# Fitting a helical minibinder to a DUF2513 protein

How does a helical binder cover exposed hydrophobic side chains when polar and charged groups lie right among them? That was the problem posed by this site on a DUF2513 domain-containing protein from Pseudomonadota, where strands, loops and helices formed a chemically mixed surface. Burying nonpolar groups is generally favorable, but a polar group stripped of water needs a new partner.

Target sequence: MIKNWSIIRAILLRLEAASTANTALNAHQLPEYPEQEVAYNMRLLSEAGYIKADILESKSGDGRIAAAIARGLTNSGHDLLDTIRNDTVWAKIQETFKAKSIDMTFDLVITVGKRIMESLLS

Starting binder, 65 residues: SIEEIFKALFELAKKNDYKGMVKVLKEAMEKGELTDEQAAEFFNKFYELIEADGDDYEAALEALQ

Computed backbone of the complex, before any changes:
Amino acid sequence: MIKNWSIIRAILLRLEAASTANTALNAHQLPEYPEQEVAYNMRLLSEAGYIKADILESKSGDGRIAAAIARGLTNSGHDLLDTIRNDTVWAKIQETFKAKSIDMTFDLVITVGKRIMESLLS
Amino acid sequence: SIEEIFKALFELAKKNDYKGMVKVLKEAMEKGELTDEQAAEFFNKFYELIEADGDDYEAALEALQ
């Protein structure tokens, strides 16, 4: 399983909506994606400090996740969401990384996204 | 036992001790007392109990048995 920015965006948007209702987001509540891939990306976001999540790993030791629940966005998670939520900015971010064949790390996405947002304001 | 696991999870849920809940479930899975599916079900149900913020934990515990 790999990092998936479509799933990452979906998780962040749903957590913002869930915070309005003061509820957590279960990995199985994004039915348009395989639950294991949602859970994996929740773990990535949590490890990077963008969300608060509780991950129950399978005893098999193969990296499978038995359950995953995201409790909310951190301050950094809100900033990441603000950077990537706009479709125009998001499309330009993806174009930039594709053109340069550079992996979309969290830090680089935020940096590139901020520059694109600043460019649009000028 | 399953009942002892329920009681431990309920007490941890009252304290909002999410890490403790994960630890109890992981240990139960390693001992073969719960399958991965059973542990996930307990985790999800107790998470719902915490979010409900109800003061009827005893009734909820009985319903979960």
């Amino acid at each position: 399983m790999i990092k998936n920015w479509s799933i990452i965006r979906a998780i962040l948007l749903r957590l913002e909506a869930a915070s309005t209702a003061n509820t957590a987001l279960n990995a199985h509540q994004l039915p348009e994606y395989p639950e294991q891939e949602v859970a994996y990306n929740m773990r990535l976001l949590s490890e990077a400090g963008y969300i608060k999540a509780d991950i129950l790993e399978s005893k098999s030791g193969d990296g499978r996740i038995a359950a995953a629940i995201a409790r909310g966005l951190t301050n950094s998670g809100h900033d990441l969401l603000d950077t990537i939520r706009n479709d125009t900015v998001w499309a330009k971010i993806q174009e930039t990384f594709k053109a340069k064949s550079i992996d979309m790390t969290f830090d680089l996405v935020i940096t590139v996204g901020k520059r694109i947002m600043e460019s649009l304001l000028s | 036992s399953i009942e002892e696991i329920f009681k431990a999870l309920f007490e941890l849920a009252k304290k909002n001790d999410y890490k403790g809940m994960v630890k109890v479930l992981k240990e139960a899975m390693e001992k073969g007392e719960l399958t991965d599916e059973q542990a996930a079900e307990f985790f999800n149900k107790f998470y719902e109990l915490i979010e409900a913020d109800g003061d009827d934990y005893e009734a909820a515990l009985e319903a979960l048995q």

Nothing was measured in a lab; every structure and effect here was a computed prediction.

On the starting binder's second helix, Tyr18 lay against target Asp54 and Arg71, while Leu25 and Met29 met target Leu56. The third helix ran from Asp36, hydrogen-bonded to target Ser58, through Phe43 and Tyr47, both on target Ile69, to Glu51.

Each mutant was built on and compared with the baseline, meaning the best design up to that point. Residues belong to the binder unless marked as the target's.

## Both helices of the binding face

Tyr18 to Glu together with Met29 to Glu gave a large predicted loss. Tyr18 had covered target Asp54 and Arg71, and Met29 had rested on target Leu56, Ser58 and Lys59. The mutant could not be placed reliably on the target. Plausibly, carboxylates were a poor match for an aspartate at one site and a leucine at the other, despite the basic residues nearby. The starting design remained the baseline.

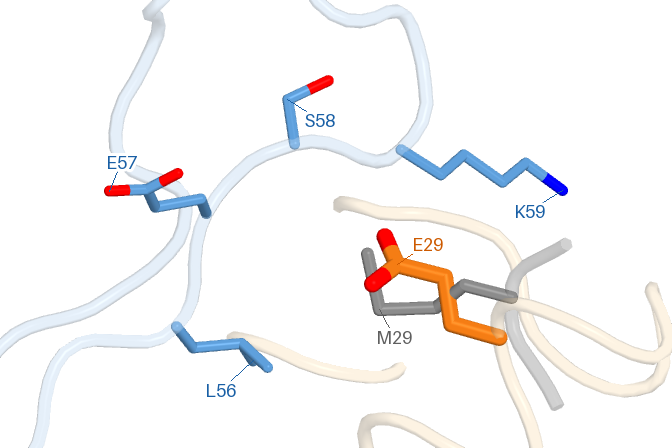
Met29 to Glu near target Leu56, Glu57, Ser58 and Lys59, with the old side chain gray, the new one orange and target residues blue. Only one of the repeated predictions is pictured each time, with dashes for its possible hydrogen bonds; only those that persist from model to model count as bonds in the text.

With Phe6 to Ile, Ala40 to Gly, Tyr47 to Phe and Glu48 to Asp, predicted affinity rose sharply. Tyr47 had touched target Ala24 and Ile69 and hydrogen-bonded to target Asp54. Phe47 gave up that bond, kept the packing, and also reached target Asn26 and Gln29. Asp48 formed a hydrogen bond to target His28, where the longer glutamate had found no lasting partner. Gly40 only grazed target Ala66, on which the alanine had rested, and position 6 made no steady contact in either form.

Elsewhere, Tyr18 picked up target Ala24, Val22 met target Ile55, and Asn44 bonded to target Glu35, while Glu51 lost its bond to the backbone of target Ala24. This suggested that the whole face had settled into a better fit, though no single substitution could be credited. All four entered the baseline.

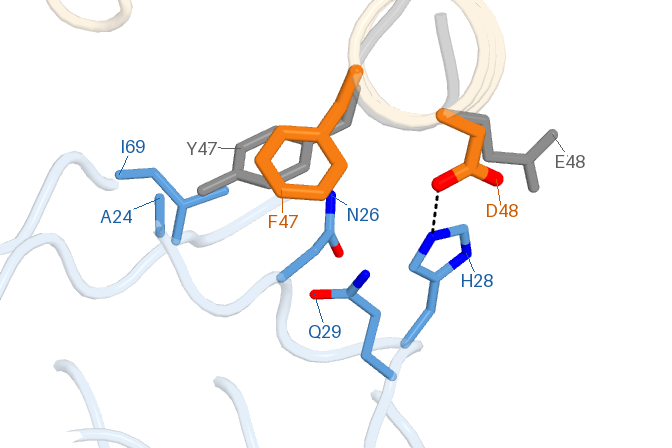
Tyr47 to Phe and Glu48 to Asp among target Ala24, Asn26, His28, Gln29 and Ile69, with the old binder overlaid on the new pose.

Combining Asn16 to Thr, Lys19 to Asn, Val22 to Ile and Asp48 to Ala was predicted to diminish binding greatly. Alanine could not keep the hydrogen bond to target His28. Val22 had fitted against target Asp54, Ile55 and Leu56, but the larger isoleucine retained only the leucine, and Tyr18 lost target Asp54 and Arg71. Positions 16 and 19 had little or no contact before or after, making 22 and 48 the likelier causes. The baseline stood.

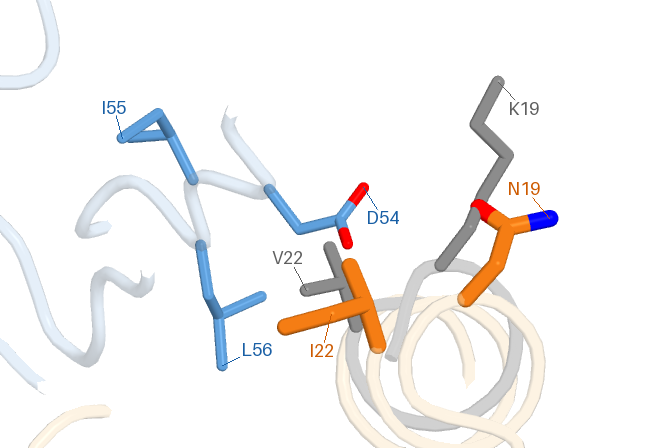
Val22 to Ile and Lys19 to Asn beside target Asp54, Ile55 and Leu56.

The mutant carrying Tyr18 to Asn, Met29 to Gln, Asn44 to Gln and Phe47 to Val had far lower predicted affinity and was dropped. It did form new hydrogen bonds, from Asn18 to target Arg71 and from Gln29 to the backbone of target Glu57. However, Gln44 lost the bond to target Asn26, Val47 touched only target Ile69, and Val22 came away from its target strand. The added polar contacts apparently could not replace the broad coverage of the aromatic rings.

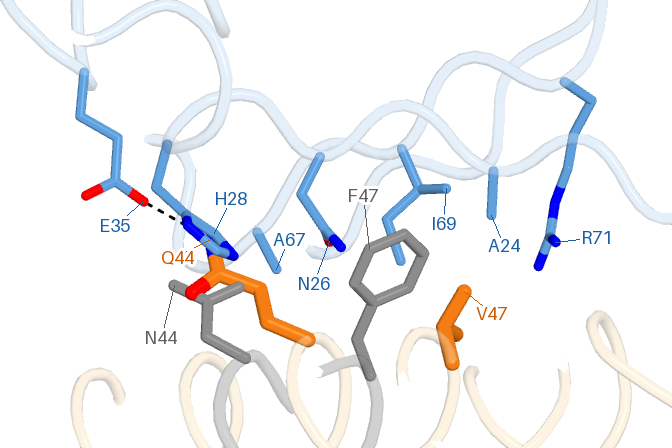
Asn44 to Gln and Phe47 to Val, with target residues including Asn26, His28, Glu35 and Ile69.

## Helix 3 near target His28

Asp48 to Thr, made alone, produced a large predicted loss and was not kept. Threonine merely brushed target His28, to which aspartate had hydrogen-bonded. Contacts also slipped farther off: Tyr18 lost target Asp54, Val22 lost target Ile55, and Phe47 lost target Ala24. A carboxylate is a good acceptor for a histidine NH, and this pairing seemed to help position the entire binder.

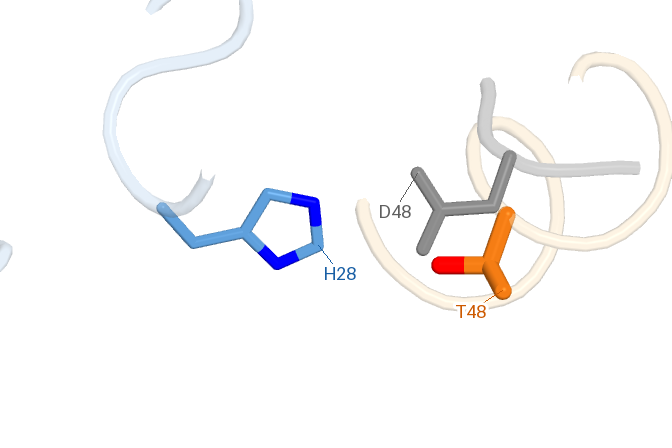
Asp48 to Thr next to target His28.

After Leu25 to Arg, Ala39 to Met, Asn44 to Ser and Phe47 to Leu, predicted affinity fell steeply. No dependable bound arrangement emerged, so only the old contacts offered clues. Arginine put a charge where Leu25 had met target Leu56, serine was probably too short to bridge target Asn26 and Glu35 as Asn44 had, and leucine offered less surface than the ring. None was retained.

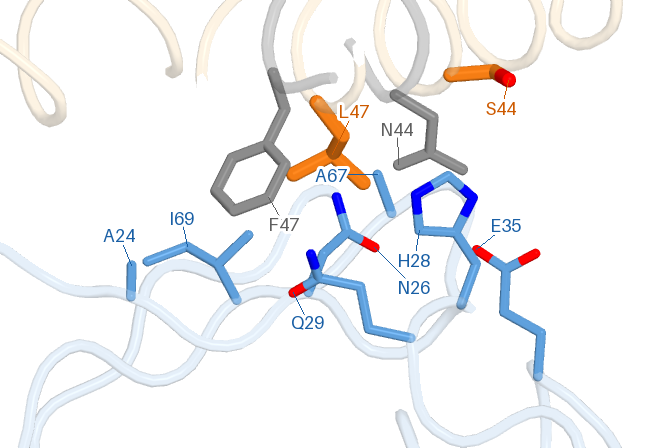
Phe47 to Leu and Asn44 to Ser, overlaid on the baseline pose near target Asn26, Gln29, Glu35 and Ile69.

## Along the target's Asp54 to Lys59 stretch

Tyr18 to Leu, Lys19 to Glu, Met21 to Ile and Met29 to Asp were together expected to reduce affinity severely, and the baseline stayed. The mutant's position on the target was uncertain. Tyr18 had spanned target Ala24, Asp54, Ile69 and Arg71, a reach leucine would struggle to match. Glu19 may also have repelled target Asp54, while Asp29 replaced a nonpolar partner for target Leu56 with a charge.

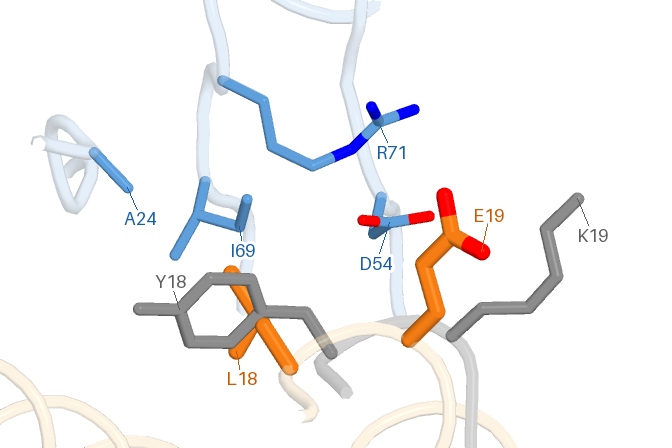
Tyr18 to Leu and Lys19 to Glu, overlaid on the baseline pose with target Ala24, Asp54, Ile69 and Arg71.

Lys19 to Arg, Asp36 to Ser, Ala39 to Leu and Phe47 to Leu led to a large predicted loss and were discarded. There was no trustworthy complex to inspect. Asp36 had bonded to target Ser58, and Ala39 had just reached target Leu56, so a loosened loop contact or crowding could have contributed. Every mutant with an aliphatic residue at 47 had fared badly, although always alongside other substitutions.

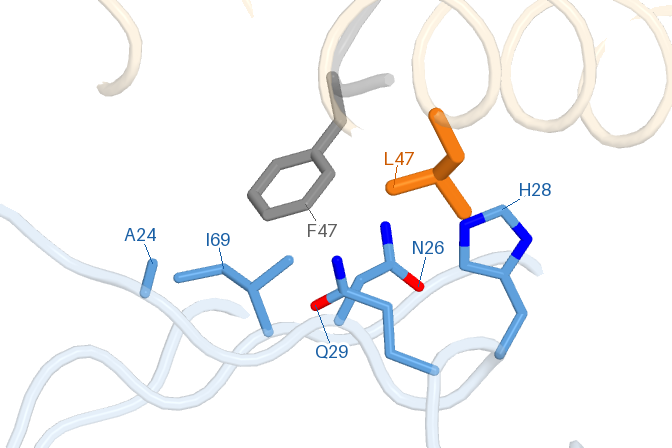
Phe47 to Leu, overlaid on the baseline pose with target Ala24, Asn26, His28, Gln29 and Ile69.

## Helix 3 and the segments after it

Glu62 to Ala left predicted affinity essentially unchanged. Neither side chain at this fourth-helix position had a lasting contact with the target, which fitted the neutral result. The baseline kept its glutamate.

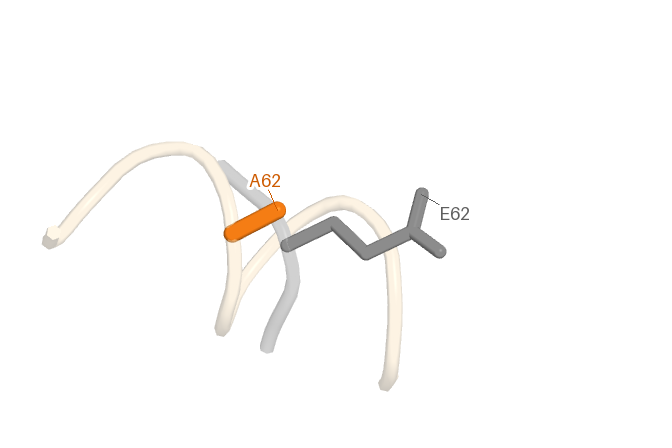
Glu62 to Ala, with no target residue near enough to draw.

For Leu25 to Ile, Gly40 to Glu, Phe43 to Tyr and Phe47 to Tyr, predicted affinity was much lower, and no convincing placement was found. Gly40 had sat close to target Leu56, Ala66 and Ala67, probably a poor home for a long, charged side chain. Phe43 had lain on target Ala67 and Ile69, whose side chains cannot satisfy a hydroxyl. Tyr47 had been compatible with the starting complex, so it was unlikely to be the whole explanation. The set was rejected.

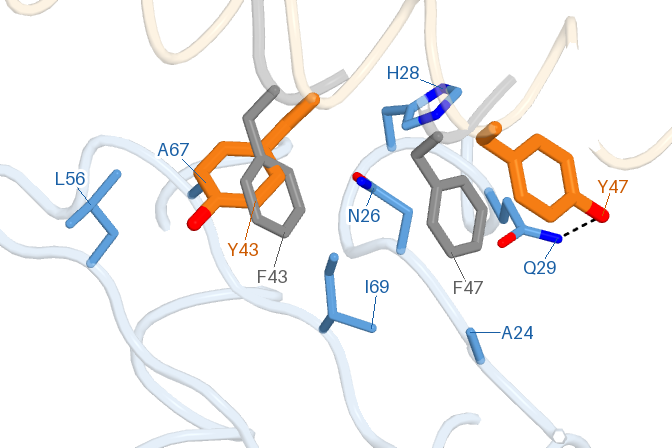
Phe47 to Tyr and Phe43 to Tyr, with target residues including Ala24, Leu56, Ala67 and Ile69.

Pairing Leu49 to Tyr with Asp53 to Gly gave a predicted gain, and both joined the baseline. Neither position, in the third helix and the following loop respectively, engaged the target before or after. Met29 gained a contact with target Ser58, but the contacts did not really explain the improvement. An effect on the binder's own shape was possible, since glycine accommodates turns readily.

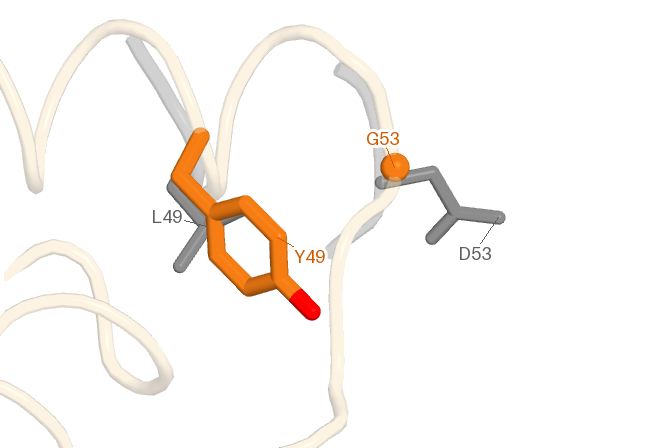
Leu49 to Tyr and Asp53 to Gly, with no target residue within drawing range.

Ala63 to Leu made no appreciable difference to predicted binding and was not adopted. Both residues, on the fourth helix, stayed clear of the target, so the extra hydrophobic surface had nothing there to cover.

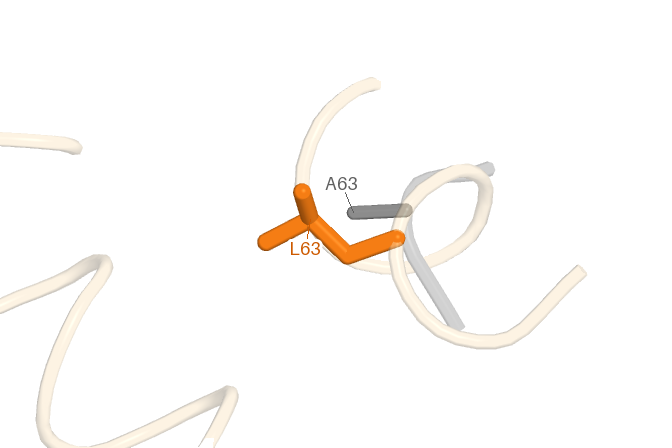
Ala63 to Leu, with no target residue close enough to show.

## Positions on and behind the strand-facing surface

Val22 to Lys was predicted to diminish binding strongly, so valine stayed. Lysine kept contact with target Asp54 but lost target Ile55 and Leu56, and Tyr18 parted from target Ala24. A positive charge near an aspartate can look attractive on paper, yet compact nonpolar packing seemed to matter more here. That reading also fitted the contacts lost with isoleucine earlier.

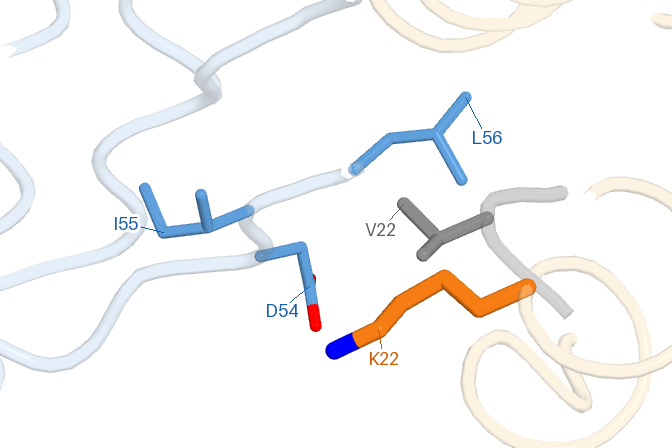
Val22 to Lys beside target Asp54, Ile55 and Leu56.

Phe46 to Met was predicted to boost binding and was carried into the baseline. Neither residue at this third-helix position held a contact with the target, and Met29 actually lost its touch on target Ser58, so the contacts left the gain unexplained. Flexible methionine may have eased the binder's internal packing.

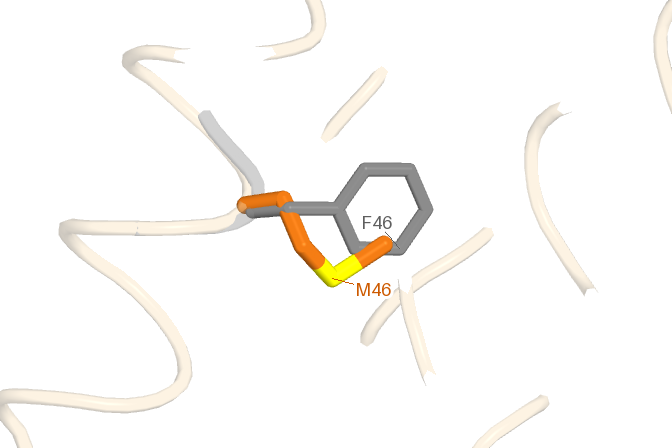
Phe46 to Met, with no target residue near enough to appear.

With Tyr18 to Arg, Lys19 to Phe, Asp36 to Gly and Ala39 to Asp, predicted affinity fell far below the baseline, which was retained. The binding geometry could not be modelled with confidence. Arg18 would have faced the like charge of target Arg71, and Asp39 the nonpolar target Leu56. Gly36 also removed the side chain that had hydrogen-bonded to target Ser58 and the backbone of target Lys59. Any of these could have hurt.

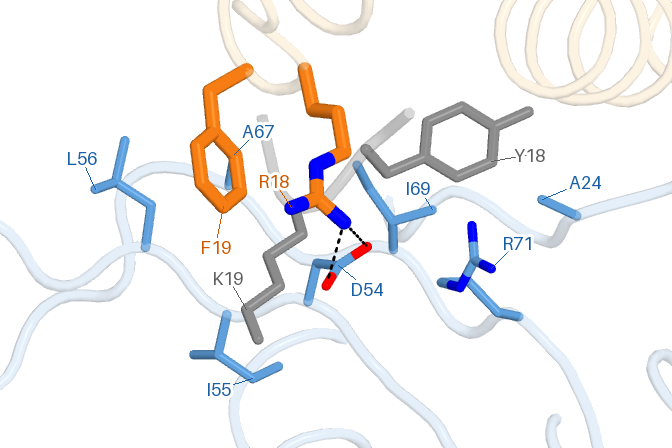
Tyr18 to Arg and Lys19 to Phe, with target residues including Ala24, Asp54, Ile69 and Arg71.

## The edges of the interface

Leu25 to Met with Asp48 to Leu was expected to reduce affinity, and neither was kept. Methionine preserved the contact with target Leu56, while Leu48 traded the hydrogen bond for packing against target His28 and Gln29. That trade was the likelier cause. The new packing may explain why this loss was milder than those of the mutants with alanine or threonine at 48.

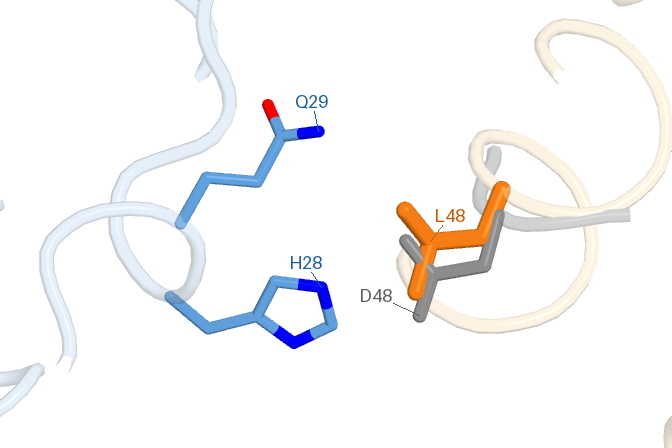
Asp48 to Leu beside target His28 and Gln29.

Asp36 to Tyr, Phe43 to Met, Asp48 to Lys and Glu51 to Asn gave a large predicted loss, leaving the baseline in place. Tyr36 exchanged the loop hydrogen bonds for ones to target Gln36 and the backbone of target Ile65, and Met43 still covered target Ala67 and Ile69. At the helix's other end, Lys48 and Asn51 disengaged, forfeiting the bonds to target His28 and Gln29. The tyrosine's new contacts apparently did not compensate.

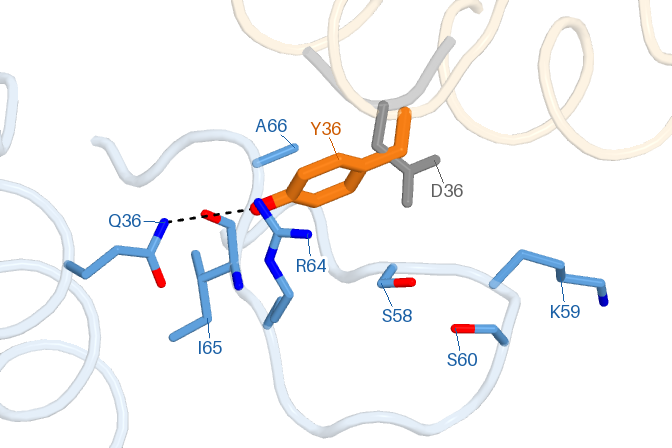
Binder Asp36 to Tyr, with target residues including Gln36, Ser58, Lys59, Arg64 and Ile65.

## The interface as a whole

The best design carried Phe6 to Ile, Ala40 to Gly, Phe46 to Met, Tyr47 to Phe, Glu48 to Asp, Leu49 to Tyr and Asp53 to Gly. Its predicted affinity was far higher than the starting binder's, and its interface was modelled with confidence.

Final sequence: SIEEIIKALFELAKKNDYKGMVKVLKEAMEKGELTDEQAGEFFNKMFDYIEAGGDDYEAALEALQ

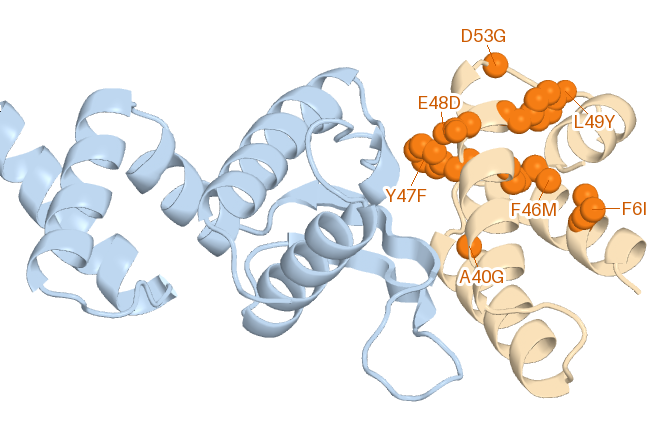
The final complex, with the target pale blue, the binder pale orange and side chains that differ from the start as orange spheres.

The predictions favored a largely nonpolar center over the target's strands: Tyr18 reaching across to target Arg71, Phe43 and Phe47 around target Ile69, and compact Val22 with Leu25 and Met29 around target Leu56. Around it they favored well-placed polar groups: Asp36 for the target's Ser58 loop, Asn44 for target Asn26 and Glu35, Asp48 for target His28 and Glu51 for target Gln29. The evidence was cleanest for Val22 and Asp48, each tested alone; the rest came from contacts and combined substitutions. Away from the contact surface, Met46 and the pair of Tyr49 and Gly53 were also preferred.

The predictions argued against charges near target Leu56, against replacing the rings at 18 and 47, and against giving up aspartate at 48. More tentatively, they favored keeping positions 39 and 40 small.